The target is SdhE from Gammaproteobacteria, a small assembly factor that helps attach FAD to succinate dehydrogenase. The binder is a nanobody of 121 residues.

Target sequence: MTSDGRLRWHCRRGMLELDLLLGAFLSQGFDALDEEGRLAFERLLAYPDQVLLEMLMGRMAPADPGIAYVVDQIKGAALPAA

Starting binder: DVQLQESGGGSVQAGGSLTLSCTASGLIGDVNDMGWYRQAPGKERELIATINNGGLAAYKDSVQGRFIITRDNTGDNTKSTVTLQMNRLKPEDTAVYYCNTFNRRTGEETWGQGTRVTVSS

Here is the predicted structure of the unmutated complex.
């Protein structure tokens, strides 16, 4: 499972809020993704940091529905339990 | 160096469509993101659509579902053309639209000259 270390490295972007959102998802939601979802998550990390932050804040949206699904999962992991 | 050639723009009535085009040439490589910003009178320039070399696109929520960005790269990576199809235009879309490239490896940006889009009610 050394791939998790590579993934954590790619999730460290140097912006506090972005690092917290991605880290929370890696801890709480990533393992629930199927193979297609994990590939979409890796593609999501290819966006520039500011675009990625805007997407996680709900001000921008990815065009790809598979990536959009993963964005929704990341945003859901950051919400407090109801 | 990256060179940009913008085309398209003009005036349309609300509900109409326009297509903007931007061709980037030079040292564009695998790491260049391309996109469209706009600046309306009295407002700051804002990013409205972006697309990377692999075709991953994202949109500002105010244009999502109405604007479509696509990118066509030559096989030798010497030119990239991005197209912004703007549908169901509103007077609020009136702005100068700027093509942009960003090189992630060097931090360099290149901006187009700007293309005026006017949407009348």
């Amino acid at each position: 499972m050394t791939s998790d270390g590579r993934l954590r490295w790619h999730c460290r972007r140097g912006m506090l809020e972005l690092d917290l959102l991605l880290g929370a998802f890696l801890s709480q939601g990533f393992d629930a993704l199927d193979e297609e979802g994990r590939l979409a998550f890796e593609r999501l990390l290819a966006y520039p940091d500011q675009v990625l932050l805007e997407m996680l804040m709900g001000r921008m949206a990815p065009a790809d529905p598979g990536i959009a699904y993963v964005v929704d999962q990341i945003k859901g992991a950051a919400l407090p339990a109801a | 160096d990256v060179q940009l050639q913008e085309s398209g723009g003009g005036s349309v009535q609300a509900g109409g469509s326009l297509t903007l085009s931007c061709t980037a040439s030079g040292l564009i490589g695998d790491v260049n993101d391309m996109g469209w910003y706009r600046q309306a009178p009295g407002k700051e320039r804002e990013l409205i659509a972006t697309i990377n070399n692999g075709g991953l696109a994202a949109y500002k929520d105010s244009v999502q579902g109405r604007f479509i960005i696509t990118r066509d790269n030559t096989g030798d990576n010497t030119k990239s053309t991005v197209t912004l199809q703007m549908n169901r235009l509103k007077p609020e879309d009136t702005a100068v639209y700027y093509c942009n490239t960003f090189n992630r490896r060097t931090g360099e940006e290149t901006w187009g000259q700007g293309t005026r889009v006017t949407v009348s009610s």

The site on the target spans helical residues (R43, A46, V51, E54, M55, I67), a short strand (M60, A61, P62) and loop residues (Y47, P48, G58, R59, A63). Numbering runs sequentially along each chain and follows no antibody scheme. All structures and outcomes here are computed, and none has been confirmed by experiment. Each step makes one or more replacements in the binder and is compared with the baseline, the best design up to that point.

In CDR3, the binder's R104 hydrogen-bonds to the backbone of target A46 and rests against target P48. Do you think R104Q pushes the predicted affinity up or down?

Down. Q104 only grazes those residues, although binder F102 now packs against P48. The shorter, neutral side chain seems to hold this spot less securely here.

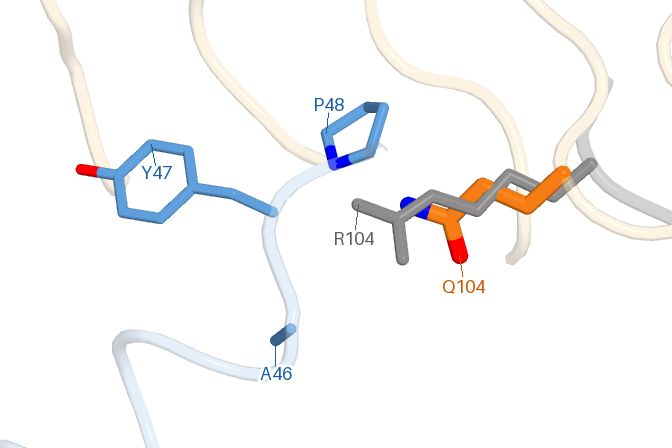
R104Q beside target A46, Y47 and P48, with the old side chain in gray, the new one in orange and the target's residues in blue. Each close-up shows one of several predicted models, with close polar atoms joined by dashes; the text follows the consensus of the predictions, so the two can differ.

The binder's L56, in CDR2, nestles against target R43, Y47 and I67. Is L56I expected to increase affinity?

No, a large decrease is expected, and the binder has no reliable modelled position on the target. Isoleucine is as large and as hydrophobic as leucine but branches next to the backbone, which suggests that shape matters in this patch.

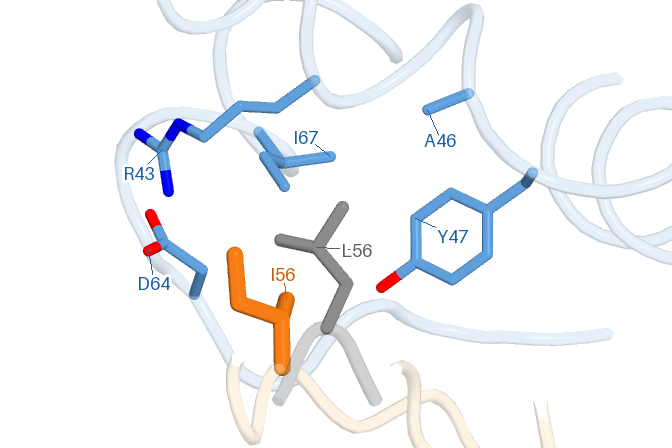
L56I with target R43, A46, Y47, D64 and I67.

Binder A58, also in CDR2, lightly touches target Y47, V51, M55 and the stretch from M60 to A63. Is the A58L variant predicted to be a stronger binder than the baseline?

No, much weaker, with no dependable bound arrangement. Light contact with many neighbors can mean that a small residue is closely surrounded, and leucine probably needs more room than there is.

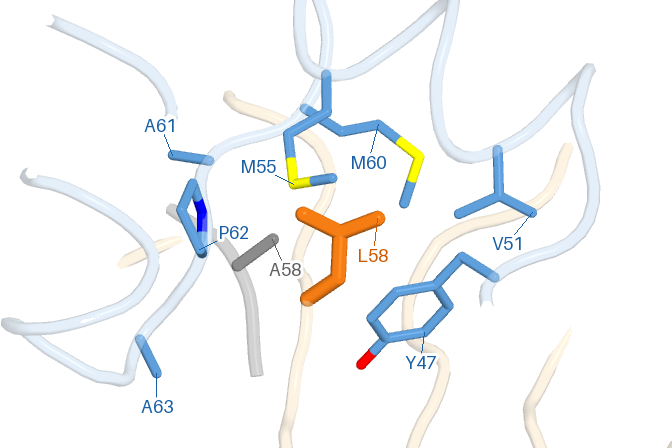
A58L among target Y47, V51, M55 and M60 to A63.

L56S puts a small polar residue where the binder's leucine meets target R43, Y47 and I67. Can you tell whether it loses or gains predicted affinity?

It loses a great deal, and the modelled complex becomes uncertain. Serine likely leaves uncovered the nonpolar surfaces of the tyrosine and isoleucine that leucine shields.

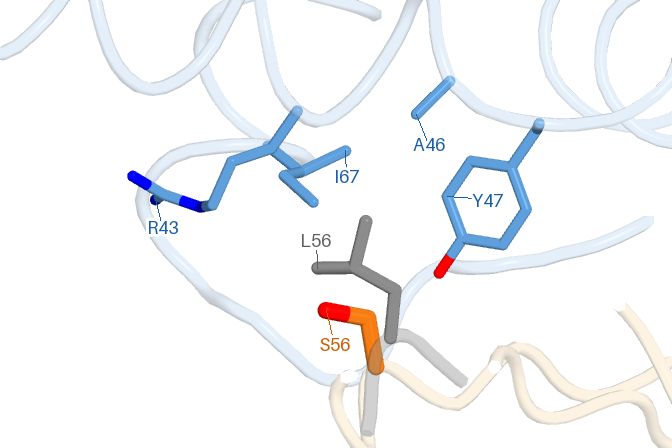
L56S with target R43, A46, Y47 and I67.

In CDR1, binder D33 lies against target P48. Does the D33Q variant retain, exceed or fall short of the baseline's predicted binding?

It falls far short, and no trustworthy placement emerges. Glutamine adds length and removes a negative charge. Either could matter, but the old contact with proline does not explain so large a loss.

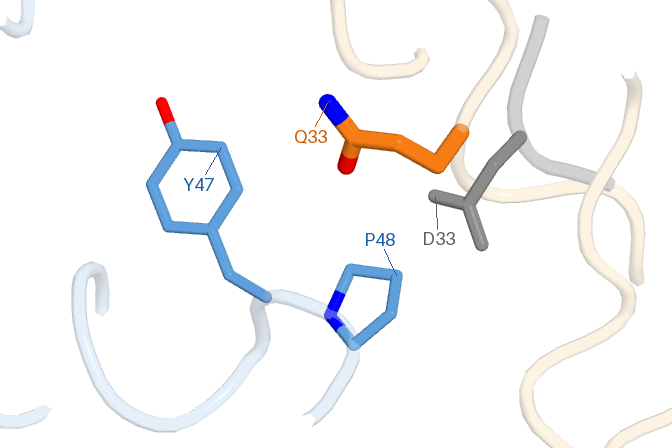
D33Q near target Y47 and P48.

The backbone of binder A57 hydrogen-bonds to target Y47 and to the backbone of target A63. Binder Y59 pairs its backbone with that of target A61 and leans on A63. Does A57L+Y59E move the predicted affinity up or down?

Down, and the new contacts cannot be modelled with confidence. Added bulk at 57 or the exchange of a ring for a charge at 59 could disturb the backbone pairing, but their effects cannot be separated.

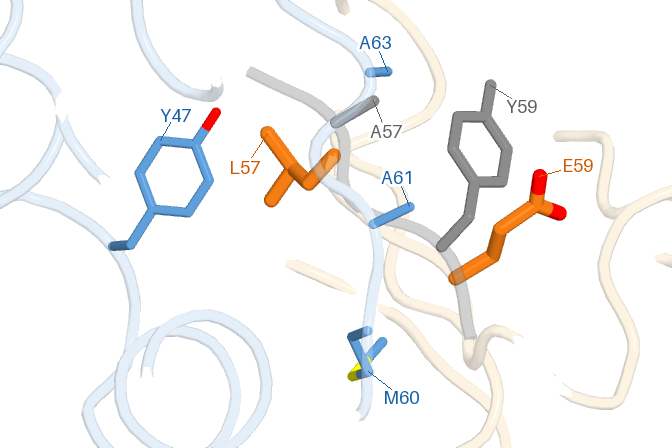
A57L+Y59E with target Y47, M60, A61 and A63.

A57Q+A58R replaces both the binder alanine that bonds to target Y47 and A63 and the one that brushes target Y47, V51, M55 and M60 to A63. Should we expect affinity to increase?

No, a steep decrease is expected, without a credible bound position. Long polar side chains may keep the backbones apart. Crowding at 58 would agree with A58L, though the glutamine may contribute too.

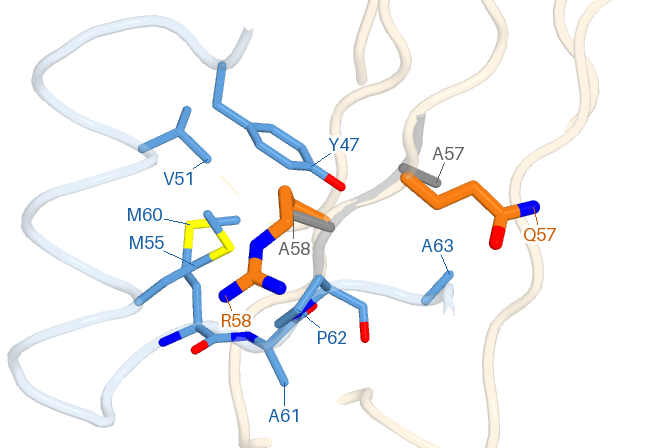
A57Q+A58R laid onto the earlier design's pose, with target Y47, V51, M55 and M60 to A63.

Binder N52, in CDR2, makes only glancing contact with target A46. Is the N52I variant a stronger predicted binder than the baseline?

Yes, stronger, and it becomes the new baseline. I52 packs against target A46 and P48. The side chains of alanine and proline offer an amide no hydrogen-bonding partner, so a hydrocarbon side chain plausibly suits them better.

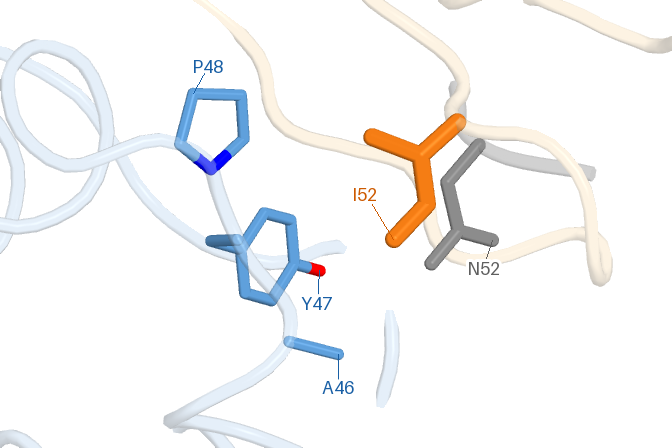
N52I beside target A46, Y47 and P48.

With I52 in place, binder R104 still bonds to the backbone of target A46 and lies on target P48. Does R104Q lose or gain predicted affinity in this setting?

It loses affinity, and Q104 has no consistent contact with the target. The extra packing from I52 apparently does not make the arginine dispensable.

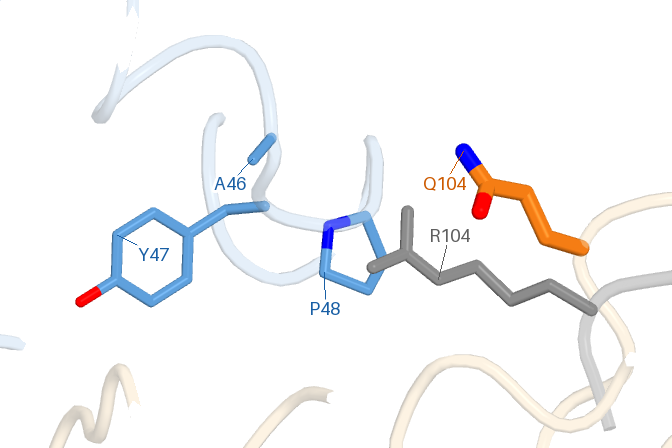
R104Q with target A46, Y47 and P48.

A58G+Y59F removes the methyl group of the binder alanine near target Y47, V51 and M55, and the hydroxyl of the tyrosine that meets target A61 and A63. Determine whether the variant retains, exceeds or falls short of the baseline's predicted binding.

It falls far short. Yet F59 keeps the backbone bond to A61 and the packing on A63, and G58 still skims most of the alanine's neighbors, though not V51. Glycine may loosen the strand or leave a cavity, or the hydroxyl may matter. The contacts do not settle it.

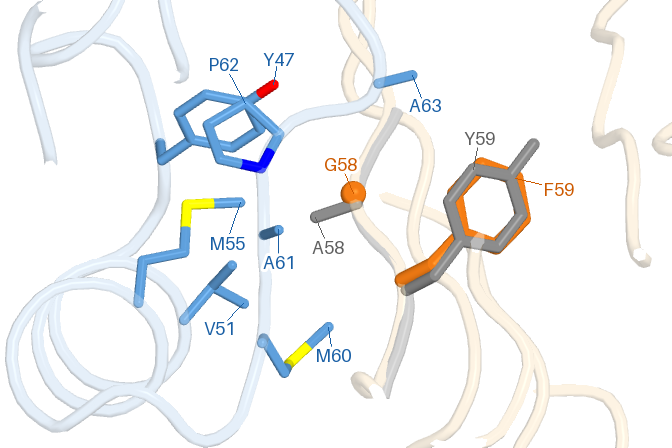
A58G+Y59F with target Y47, V51, M55 and M60 to A63.

Y59I changes only the binder tyrosine that pairs with the backbone of target A61 and rests on target A63. Would you say it pushes the predicted affinity up or down?

Down. I59 keeps the backbone bond but no longer packs on A63, while binder A58 settles against target M55. A flat ring probably covers this edge of the site better than a compact, branched side chain.

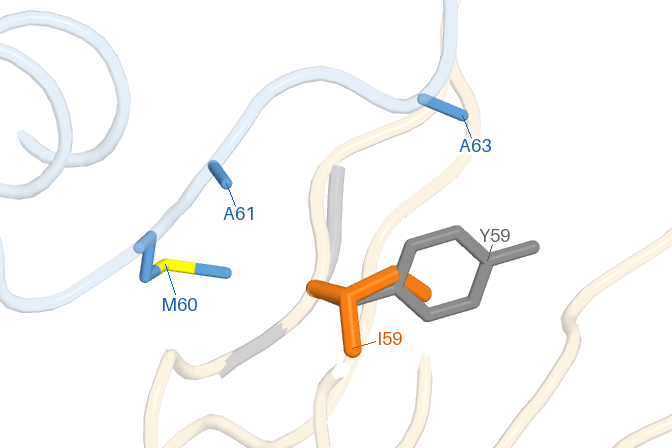
Y59I near target M60, A61 and A63.

Binder D30, in CDR1, has no lasting contact with the target, while R104 engages the backbone of target A46 and the ring of P48. Is D30R+R104Q expected to increase affinity?

Yes, an increase is expected, and both replacements join the baseline. This time Q104 keeps the arginine's hydrogen bond and packing. Binder I52 also gains contact with target Y47, and L56 with target I67.

Since R104Q alone lowers predicted affinity on the same baseline, D30R makes the difference, though it is never tried by itself. R30 stays clear of the target, so its own contacts offer no explanation. It might alter the loops or make the binder's charge more agreeable to a mildly acidic target.

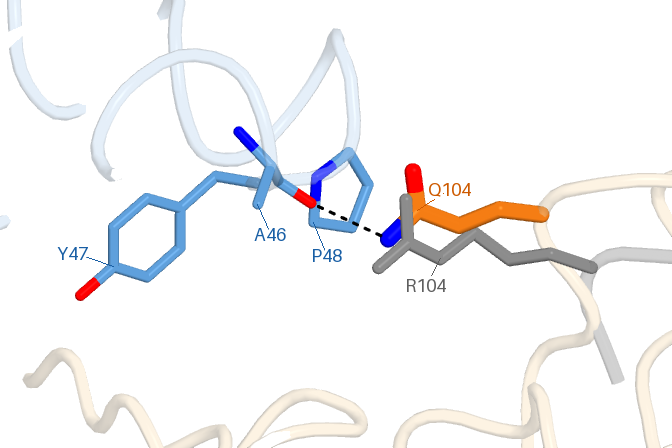
R104Q beside target A46, Y47 and P48.

A57S adds a hydroxyl to the binder alanine whose backbone bonds to target Y47 and A63. Is this variant predicted to bind more strongly than the baseline?

No, it is about equivalent, and the baseline keeps alanine. S57 preserves the hydrogen bonds, although binder A58 loses its packing on target Y47. Because these bonds use the binder's main chain, another small side chain can presumably serve.

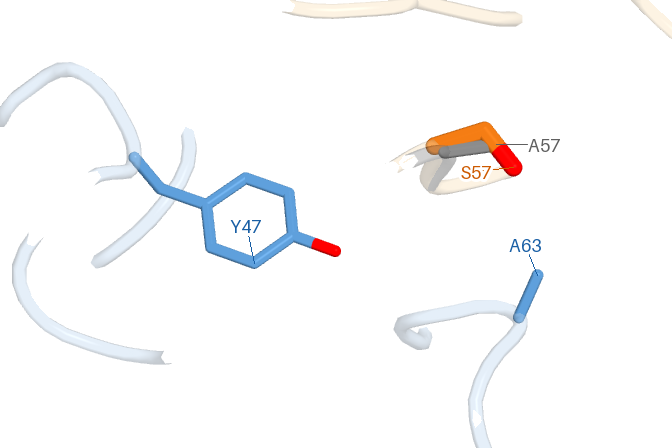
A57S with target Y47 and A63.

Binder L56 continues to sit against target R43, Y47 and I67. Does L56T lose or gain predicted affinity?

It loses heavily. T56 makes only faint contact with Y47 and I67 and none with R43. Taken with the isoleucine and serine variants, this suggests that the patch needs leucine's nonpolar bulk carried well out from the backbone.

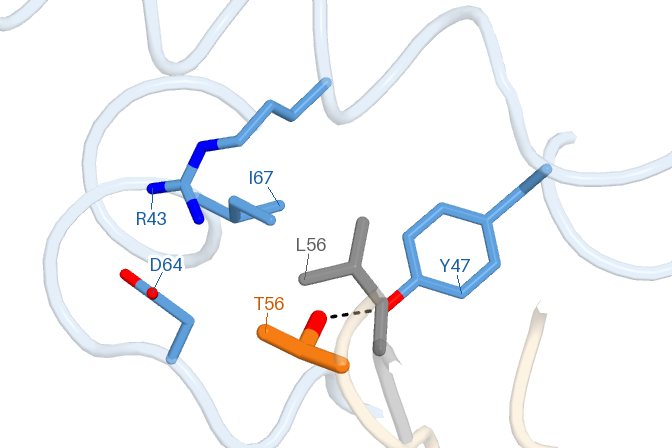
L56T with target R43, Y47, D64 and I67.

L56I+A58S alters that same binder leucine, with its contacts to target R43, Y47 and I67, along with the alanine that now packs on Y47. Decide whether the variant retains, exceeds or falls short of the baseline's predicted binding.

It falls far short, and its position on the target is unresolved. L56I causes a large predicted loss on its own in an earlier step, so little can be learned here about serine at 58.

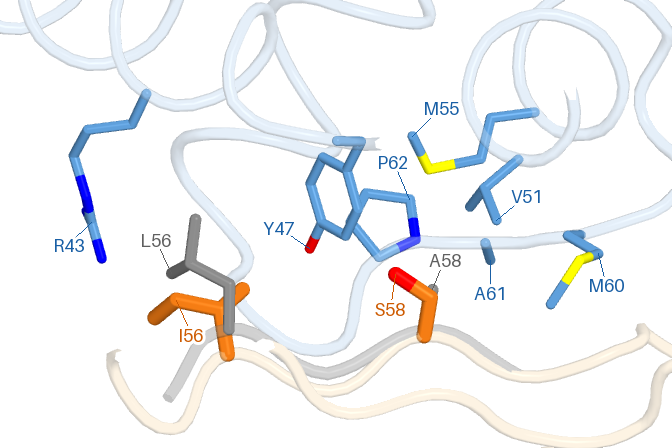
L56I+A58S laid onto the earlier design's pose, with target R43, Y47, V51, M55 and M60 to P62.

In the current baseline, binder Y59 holds the target through its backbone bond to A61. Does Y59R send the predicted affinity up or down?

Sharply down, with no convincing model of the complex. Arginine could in principle make the same backbone bond, so the side chain appears to matter as well. A flexible, charged chain may support this strand less well than a ring.

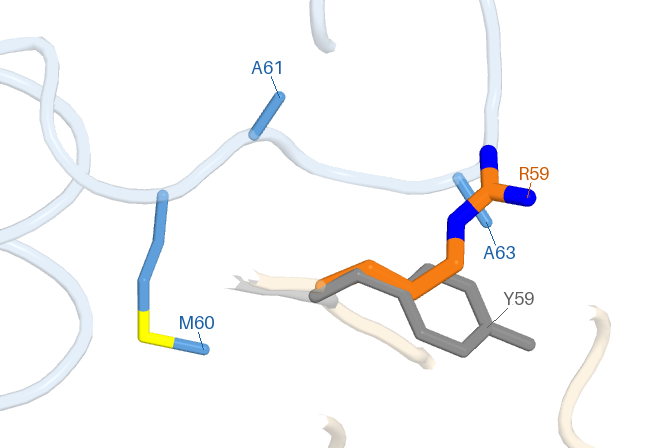
Y59R near target M60, A61 and A63.

The best design overall carries D30R+N52I+R104Q. Its predicted binding is far better than that of the starting design, and its interface is modelled with moderate confidence.

Final binder: DVQLQESGGGSVQAGGSLTLSCTASGLIGRVNDMGWYRQAPGKERELIATIINGGLAAYKDSVQGRFIITRDNTGDNTKSTVTLQMNRLKPEDTAVYYCNTFNQRTGEETWGQGTRVTVSS

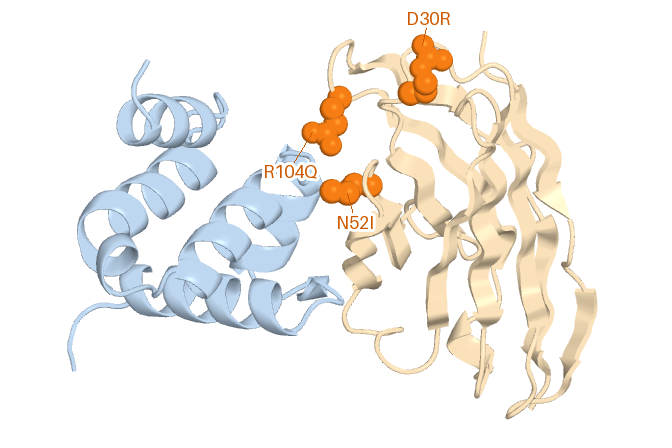
The whole final complex, with the target in pale blue, the binder in pale orange and the side chains that differ from the start as orange spheres.

For this target, the predictions favor a binder whose CDR2 and adjoining framework lie along the target's backbone, with binder A57, Y59 and D61 bonding to target A63, A61 and R59, respectively. Nonpolar packing surrounds that pairing. Binder L56 covers target R43, Y47 and I67, and I52 covers target A46 and Y47. Binder T50 and L47, never varied here, meet target V51 and M60. From CDR3, F102 and Q104 rest on target P48, and Q104 bonds to the backbone of A46.

The favored side chains on the binder are leucine at 56, hydrophobic isoleucine at 52, small alanine or serine at 57, alanine at 58, tyrosine at 59 and aspartate at 33. Glutamine at 104 is favored only together with arginine at 30. The predictions argue against shortening position 56 or branching it near the backbone, adding bulk at 58, giving up the ring at 59 and putting glutamine at 33. Large residues at 57 and glycine or serine at 58 also warrant caution, although they appear only alongside other replacements.